The target is a BolA-like protein from Nitrospirota: MKSSVVQIAFGFPYALFSRKMITAEAVTAFIRQVFPDAAVTVIDKTGTQDHLIVRVTSGGFLGKNLLDRHRMVYQALAAPMKDGRIHALEITAKTPEEVNT

The starting binder is a nanobody, numbered sequentially rather than by an antibody scheme: QLQLVESGGGLVQAGGSLRLSCTASGSTYGMGWFRQGPGKEREFVAYIIVSNGTTYYADSVKGRFTISRDNAKNTLYLQMNSLKSEDTAVYYCAALVASYNSPEVVWGKGTRVTVSS

This is the structural model for those sequences.
Amino acid sequence: MKSSVVQIAFGFPYALFSRKMITAEAVTAFIRQVFPDAAVTVIDKTGTQDHLIVRVTSGGFLGKNLLDRHRMVYQALAAPMKDGRIHALEITAKTPEEVNT
Amino acid sequence: QLQLVESGGGLVQAGGSLRLSCTASGSTYGMGWFRQGPGKEREFVAYIIVSNGTTYYADSVKGRFTISRDNAKNTLYLQMNSLKSEDTAVYYCAALVASYNSPEVVWGKGTRVTVSS
Repeated sequence: MKSSVVQIAFGFPYALFSRKMITAEAVTAFIRQVFPDAAVTVIDKTGTQDHLIVRVTSGGFLGKNLLDRHRMVYQALAAPMKDGRIHALEITAKTPEEVNT
Repeated sequence: QLQLVESGGGLVQAGGSLRLSCTASGSTYGMGWFRQGPGKEREFVAYIIVSNGTTYYADSVKGRFTISRDNAKNTLYLQMNSLKSEDTAVYYCAALVASYNSPEVVWGKGTRVTVSS
């Protein structure tokens, strides 16, 4: 006989209410409001969905130095940073040319 | 796999004009032109975001080059005016065809532009 798995639905919605976090899909949507061409990789550094590594590739970074690129990504994520859904953020911001070819 | 085919390169006198074309075989998020001159590293020329038409230019070409796209033909253009000898290069079309987890850029074979004095 197979045992029943009961635990998967239990408590999940409650955990979302008790801790601020953000999905990779939501991060991508914020970034694409500024960079509609963006390819976005989101890595949950700690497994808590609030300490993120975000890698962005966009033509919007062409002609921009690294400081300006980082500022642009921070600004795109300003809302989830301010409301606590993102606690720590590490950024890689590349142009299309800088993607290995 | 997405394919990019450039055309329109050639020999032109300084002060002249050329129009480059690049036809894409599928959908892209952004497209651009890059160039590599003799003995130089490849450099950015111009880029366009497909969804909203926003354009970016290298400072060296602003006011002389215009990037545009024909959505119906999936064709990218570079109108190059007031050409200078320093514009001599192989011009490459590139397209951002990214997935959400893995960015991918496809490059054309290039088309040669030679600007004679």

All structures and outcomes here come from computation, and none has been measured in an experiment.

What happens when the binder's CDR3 loop takes the swaps A98M and Y100F? The pair is predicted to be harmless, with no real gain, so the parent sequence stays. M98 rests against target A39, which alanine only grazed, while F100 gives up the tyrosine's hydrogen bond to target R32 and its contact with T28 and R32. Gain and loss may roughly cancel.

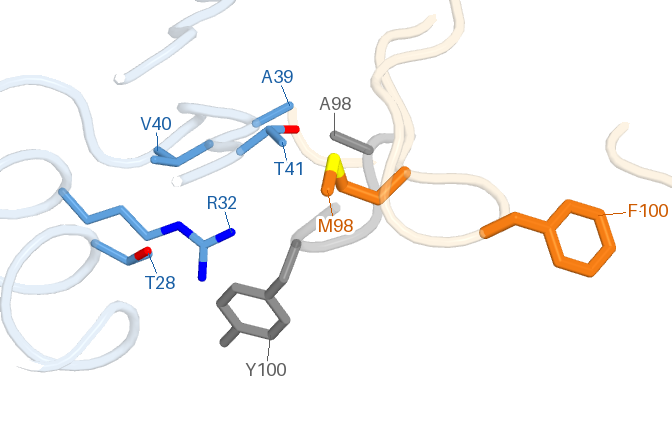
A98M and Y100F near target T28, R32 and A39, with old side chains gray, new ones orange and target residues blue. Throughout, dashed lines are the polar contacts of just the one model drawn; the text counts only contacts that most of the models share.

How do Y47R and N52L fare in CDR2? This candidate is a poorer predicted binder, and its pose is uncertain. In the parent sequence, N52 hardly reaches target P36, but Y47 hydrogen-bonds to target D37 and lies against D37, G59, L62 and P96. Losing that ring is the likelier cost.

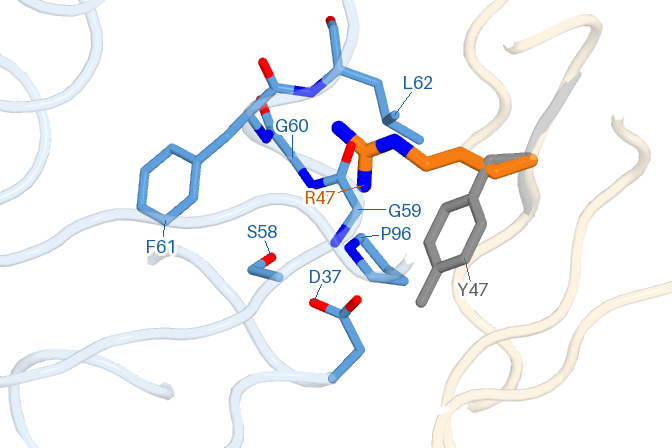
Y47R laid onto the parent's pose, beside target D37, G59, L62 and P96.

What about Y47K with L96Q? The candidate underperforms in silico and cannot be placed reliably. Lysine could in principle pair with target D37, but it lacks tyrosine's flat face, and glutamine puts a polar group where binder L96 met target D37 and T57.

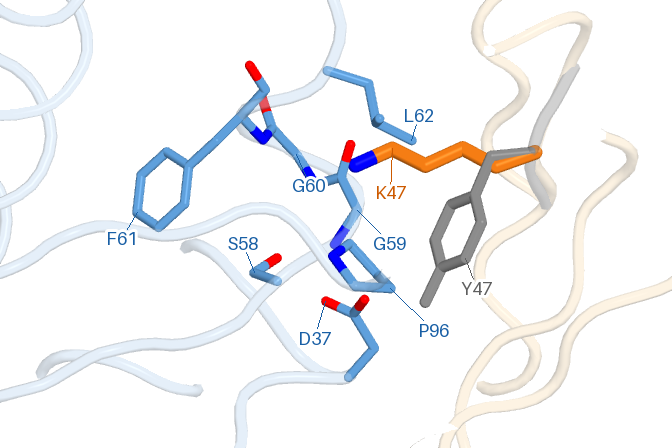
Y47K laid onto the parent's pose, near target D37, G59 and L62.

Do L96R and S99M suit CDR3? The result is inferior by the score. Binder S99 only brushed target A39, whereas L96 sat against target D37 and T57. No dependable pose emerges, so nothing shows that arginine exploits the nearby acid.

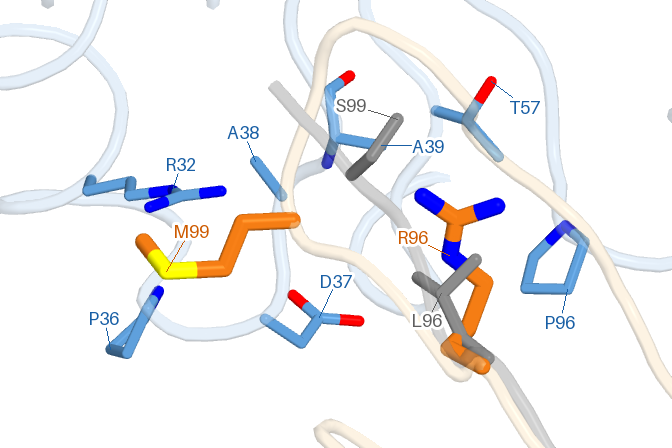
L96R and S99M laid onto the parent's pose, with target D37, A39 and T57.

What do L96M and A98W do? They are predicted to be harmful, leaving the binding geometry unresolved. Methionine keeps binder position 96 hydrophobic but changes its shape. Tryptophan may be too bulky beside target A39, where methionine was tolerated, though either swap could be responsible.

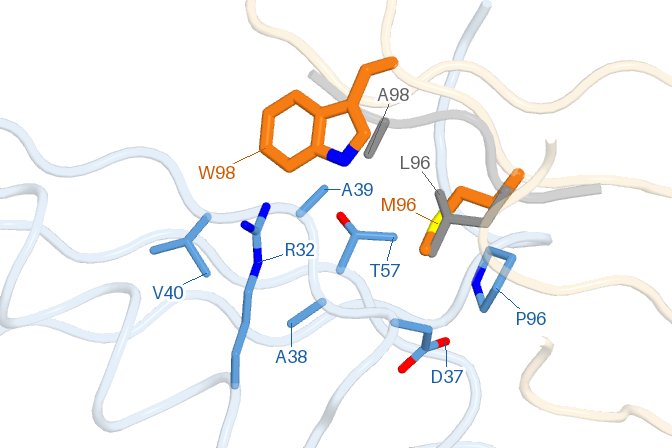
L96M and A98W near target D37, A39 and T57.

How does CDR3 respond to N101A and V105F? This candidate is a far better predicted binder and becomes the parent sequence. Binder N101 only skimmed target T41, and alanine makes no lasting contact. V105 touched target P96 and V99, while F105 lies against P96 and E97 in a helical stretch. Elsewhere, binder L96 reaches target P96 and binder P103 reaches target A39, though Y47 no longer leans on target D37. An aromatic face suits a proline ring, making F105 the plausible driver, but the swaps are not tested apart.

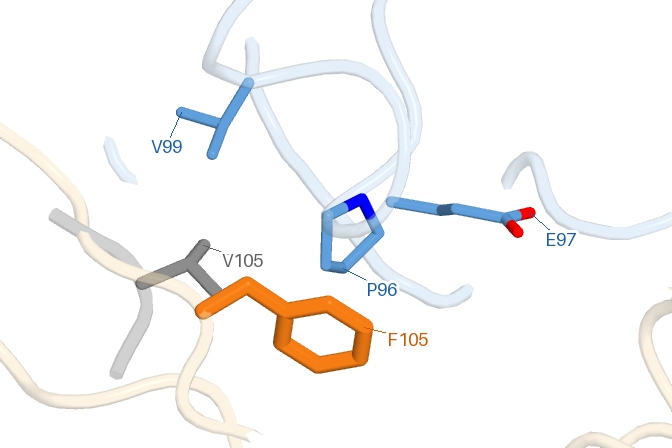
V105F beside target P96, E97 and V99.

What comes of Y29L in CDR1 and E104R in CDR3? The candidate outperforms the parent sequence in silico, and both swaps are carried forward. L29 keeps the tyrosine's contact with target D37. E104 had no steady partner, but R104 meets T101 at the target's C-terminus. Binder N52 now touches target P36, and binder Y100 gains a hydrogen bond to the P36 backbone and contact with target D37. Binder P103 and W107 let go of target V99 and E97, respectively. A positive charge may suit the target's acidic tail, although no new salt bridge appears.

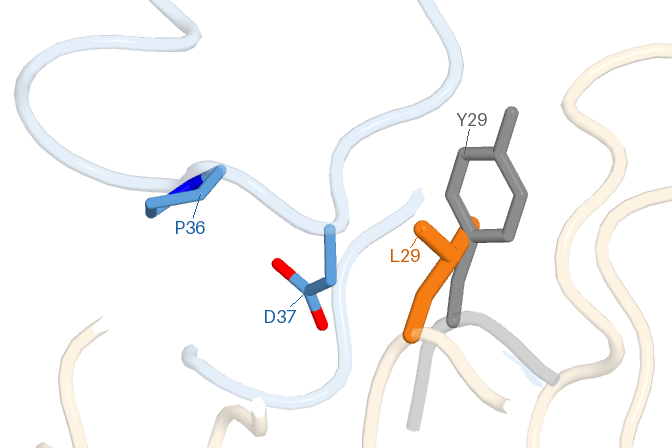
Y29L beside target P36 and D37.

Where do Y100S and F105A lead? They are predicted to be very damaging, with no trustworthy pose. In the parent sequence, Y100 spans target R32, D37 and A38 while bonding to the P36 backbone, and F105 covers target L62, P96 and E97. Serine and alanine are probably too small to fill either space.

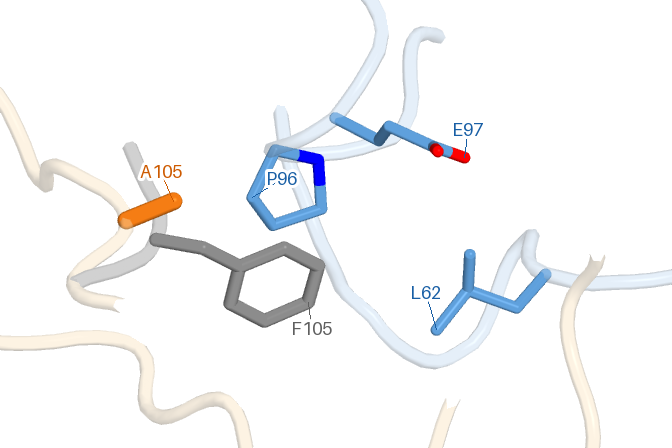
F105A laid onto the parent's pose, with target L62, P96 and E97.

And if the swaps are Y100I and P103L? The candidate is far inferior by the score. I100 holds none of the tyrosine's contacts, and L103 touches target V99 in place of the strand residues A39 and T57. Binder N52 also loses target P36, and F105 loses target L62. Proline restricts the backbone, so its removal may additionally loosen CDR3.

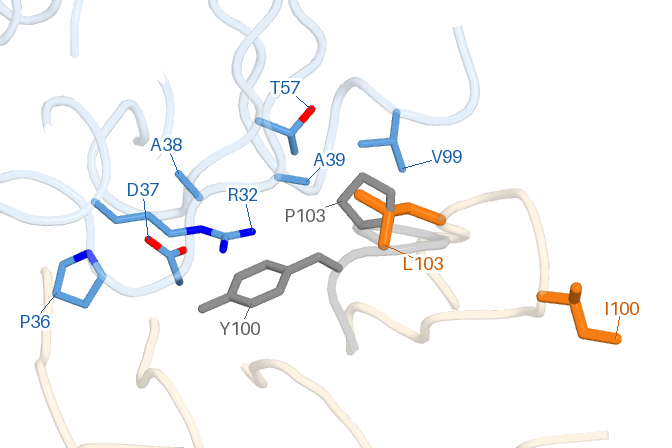
Y100I and P103L among target R32, P36, A39, T57 and V99.

What is the effect of the reversion L29Y together with Y47K? This is a much poorer predicted binder, with no settled position on the target. Both leucine and tyrosine at binder position 29 have contacted target D37 in a parent sequence. Suspicion therefore falls more on Y47K, which removes the hydroxyl bonded to D37 and the ring against target G59 and L62.

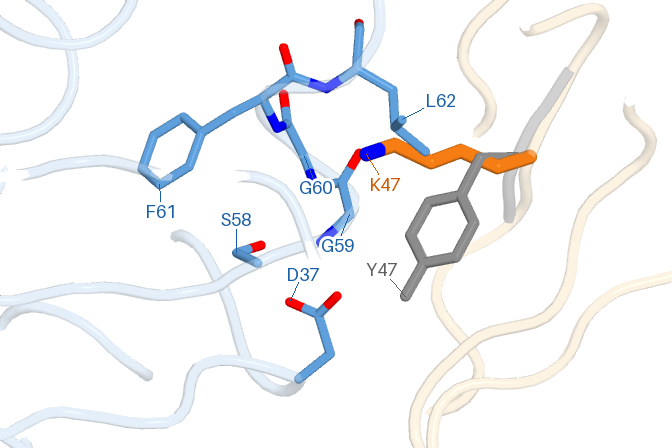
Y47K laid onto the parent's pose, facing target D37, G59 and L62.

How do Y100E and R104N compare with the parent sequence? They underperform badly in silico. E100 has no stable contact where tyrosine engaged target R32 and P36 through A38. N104 merely grazes target N100, whereas arginine rested on T101. The binder also becomes more negative, probably a poor match for target D37 and the acidic tail.

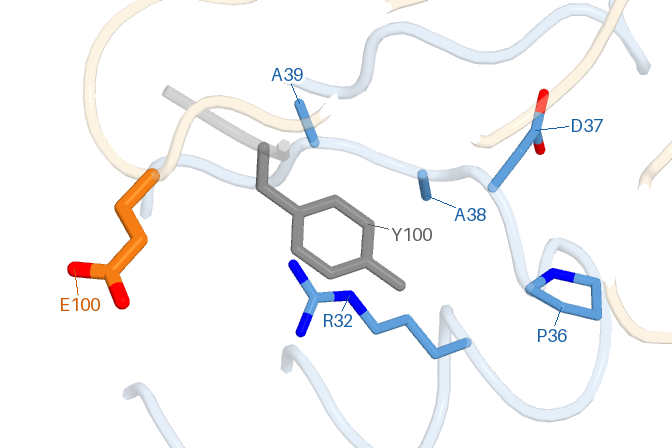
Y100E near target R32, P36, D37 and A38.

What do I49L and N52V bring to CDR2? They are predicted to be very harmful, and the complex cannot be modelled with confidence. Binder I49 sat against target P36 and D37, with N52 also on P36. The fit to this loop may depend on exact shape, but the contacts do not explain so large a drop.

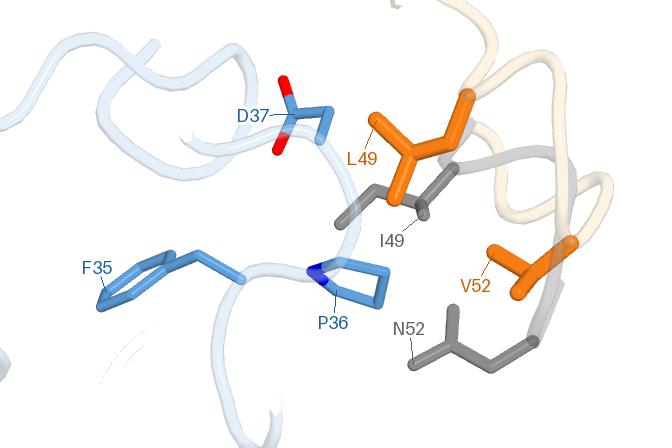
I49L and N52V beside target F35, P36 and D37.

How does a candidate with Y56Q and F105Y do? It is a far poorer predicted binder, of uncertain orientation. Binder Y56 lay over target G60, where the absence of a side chain lets a ring approach the backbone. Glutamine loses that ring, while Y105 adds a hydroxyl near the nonpolar target residues L62 and P96. Either could matter.

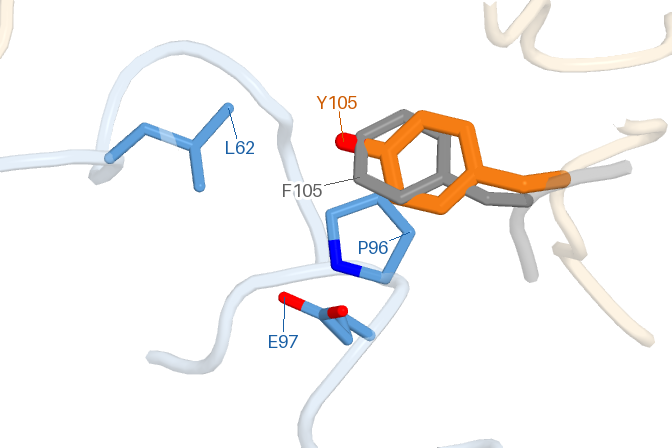
F105Y with target L62, P96 and E97.

What follows from Y47D and Y56W? The pair is predicted to be highly damaging, and the binder adopts a different pose. D47 contacts target L66 and L67 and hydrogen-bonds to their backbone, while W56 meets target L66 and E98 instead of G60. In the old pose, aspartate would face target D37, so repulsion may add to the cost of losing tyrosine.

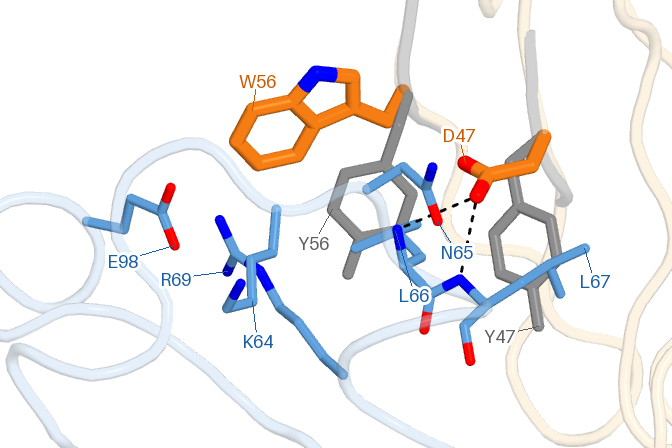
Y47D and Y56W near target L66, L67 and E98, with the old binder laid onto the new pose.

What if the binder takes two amides, Y56N and P103Q? It is greatly inferior by the score and finds no reliable placement. The swaps remove the ring over target G60 and the proline against target A39 and T57. Flexible polar side chains seem poor substitutes on these small residues.

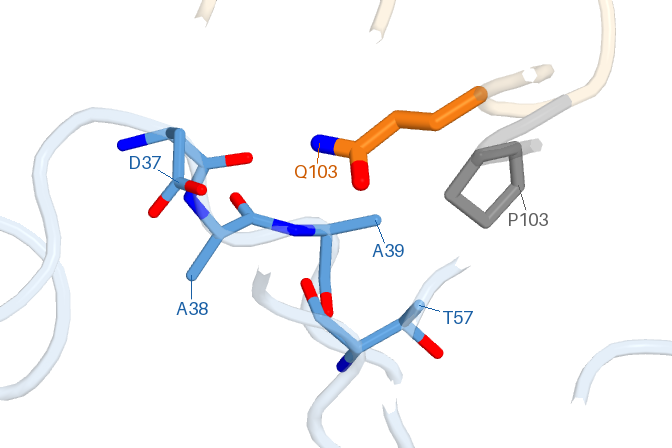
P103Q laid onto the parent's pose, near target A39 and T57.

How do L96A and R104K play out? The candidate underperforms in silico. A96 loses the leucine's contacts with target D37 and P96, while K104 keeps target T101 and adds V99. Binder N52 and Y100 also disengage from the target's P36 and D37 loop. Since lysine preserves charge and contact, the missing leucine is the likelier cause.

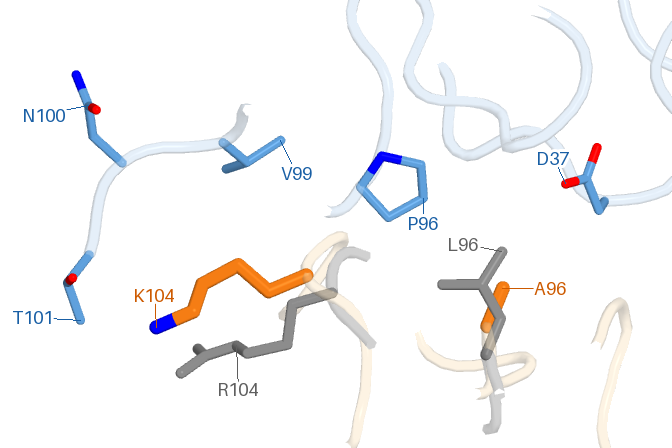
L96A and R104K with target D37, P96, V99 and T101.

What about I49K with L96Y? This is a much poorer predicted binder, lacking a clear pose. Both original side chains bordered target D37, with I49 also on target P36 and L96 on target P96. Lysine may be costly to bury, and tyrosine may crowd the space that leucine fits.

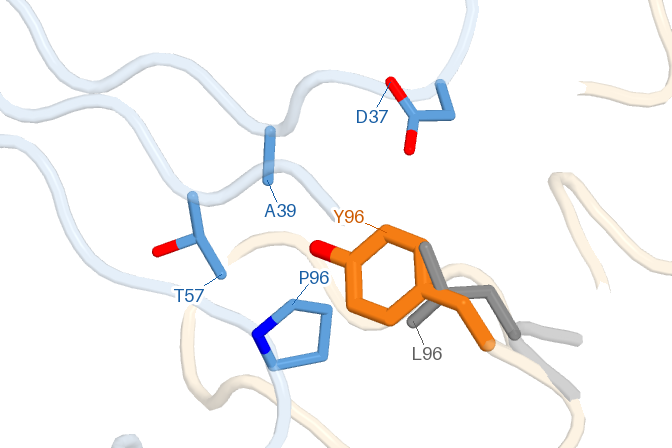
L96Y laid onto the parent's pose, among target D37, T57 and P96.

Do Y47V and P103L suit the interface? They are predicted to be strongly harmful, and the docking is ambiguous. Valine cannot make the tyrosine's hydrogen bond to target D37, and leucine again replaces the proline that met target A39 and T57. Hydrophobicity alone appears insufficient.

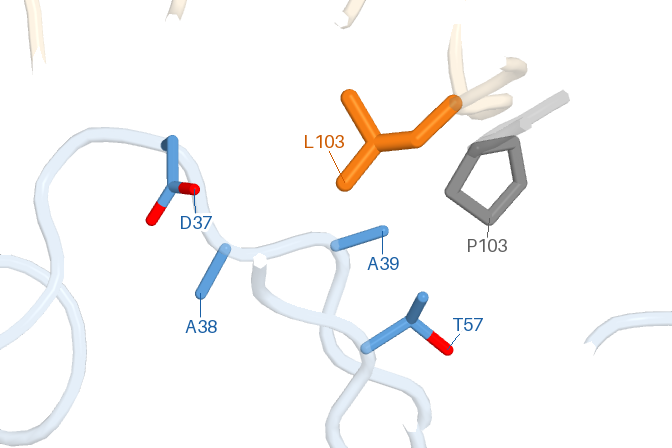
P103L laid onto the parent's pose, beside target A39 and T57.

What happens with Y47W and F105M? The candidate underperforms by a wide margin in silico, without a convincing pose. Tryptophan is aromatic but larger, and lacks the hydroxyl that met target D37. Methionine offers a flexible chain where phenylalanine laid a flat face on target L62, P96 and E97.

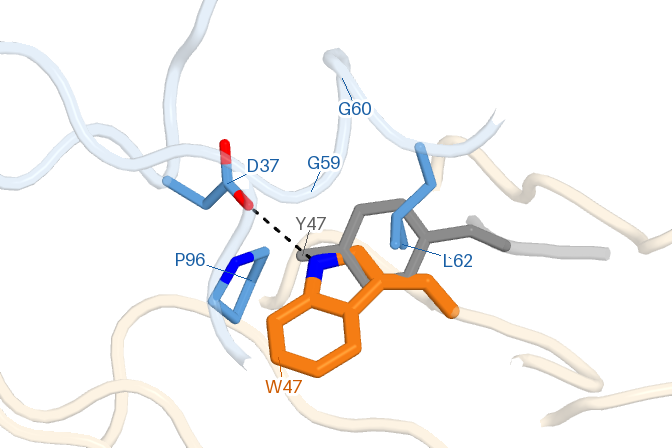
Y47W near target D37, G59, L62 and P96.

The best design overall carries Y29L, N101A, E104R and V105F. It is a far better predicted binder than the start, with a confidently modelled interface: QLQLVESGGGLVQAGGSLRLSCTASGSTLGMGWFRQGPGKEREFVAYIIVSNGTTYYADSVKGRFTISRDNAKNTLYLQMNSLKSEDTAVYYCAALVASYASPRFVWGKGTRVTVSS

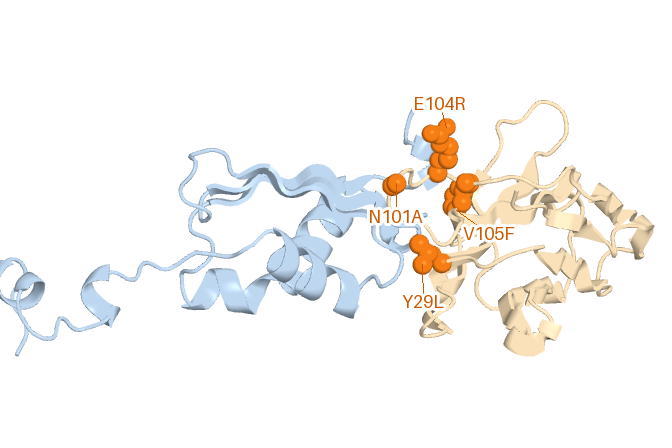
The final complex, with the target pale blue, the binder pale orange and the side chains that differ from the start as orange spheres.

The predictions favor a binder that surrounds the target's P36 and D37 loop with closely fitting side chains: Y47 hydrogen-bonding to D37, Y100 to the P36 backbone, and L29, I49, N52 and L96 alongside. They favor aromatic rings, binder F34, F44, Y56 and F105, across the target patch formed by G60, L62, P96 and E97, and a compact P103 against target A39 and T57. Near the target's acidic end they favor positive residues, with binder R42 in a salt bridge to E97 and binder R104 against T101.

Because the swaps come in pairs, each preference is an inference. Still, the computed outcomes argue against replacing binder Y47, L96 or P103, stripping the rings from binder positions 56, 100 and 105, or trading a snug neutral side chain for a charge simply because target D37 is nearby.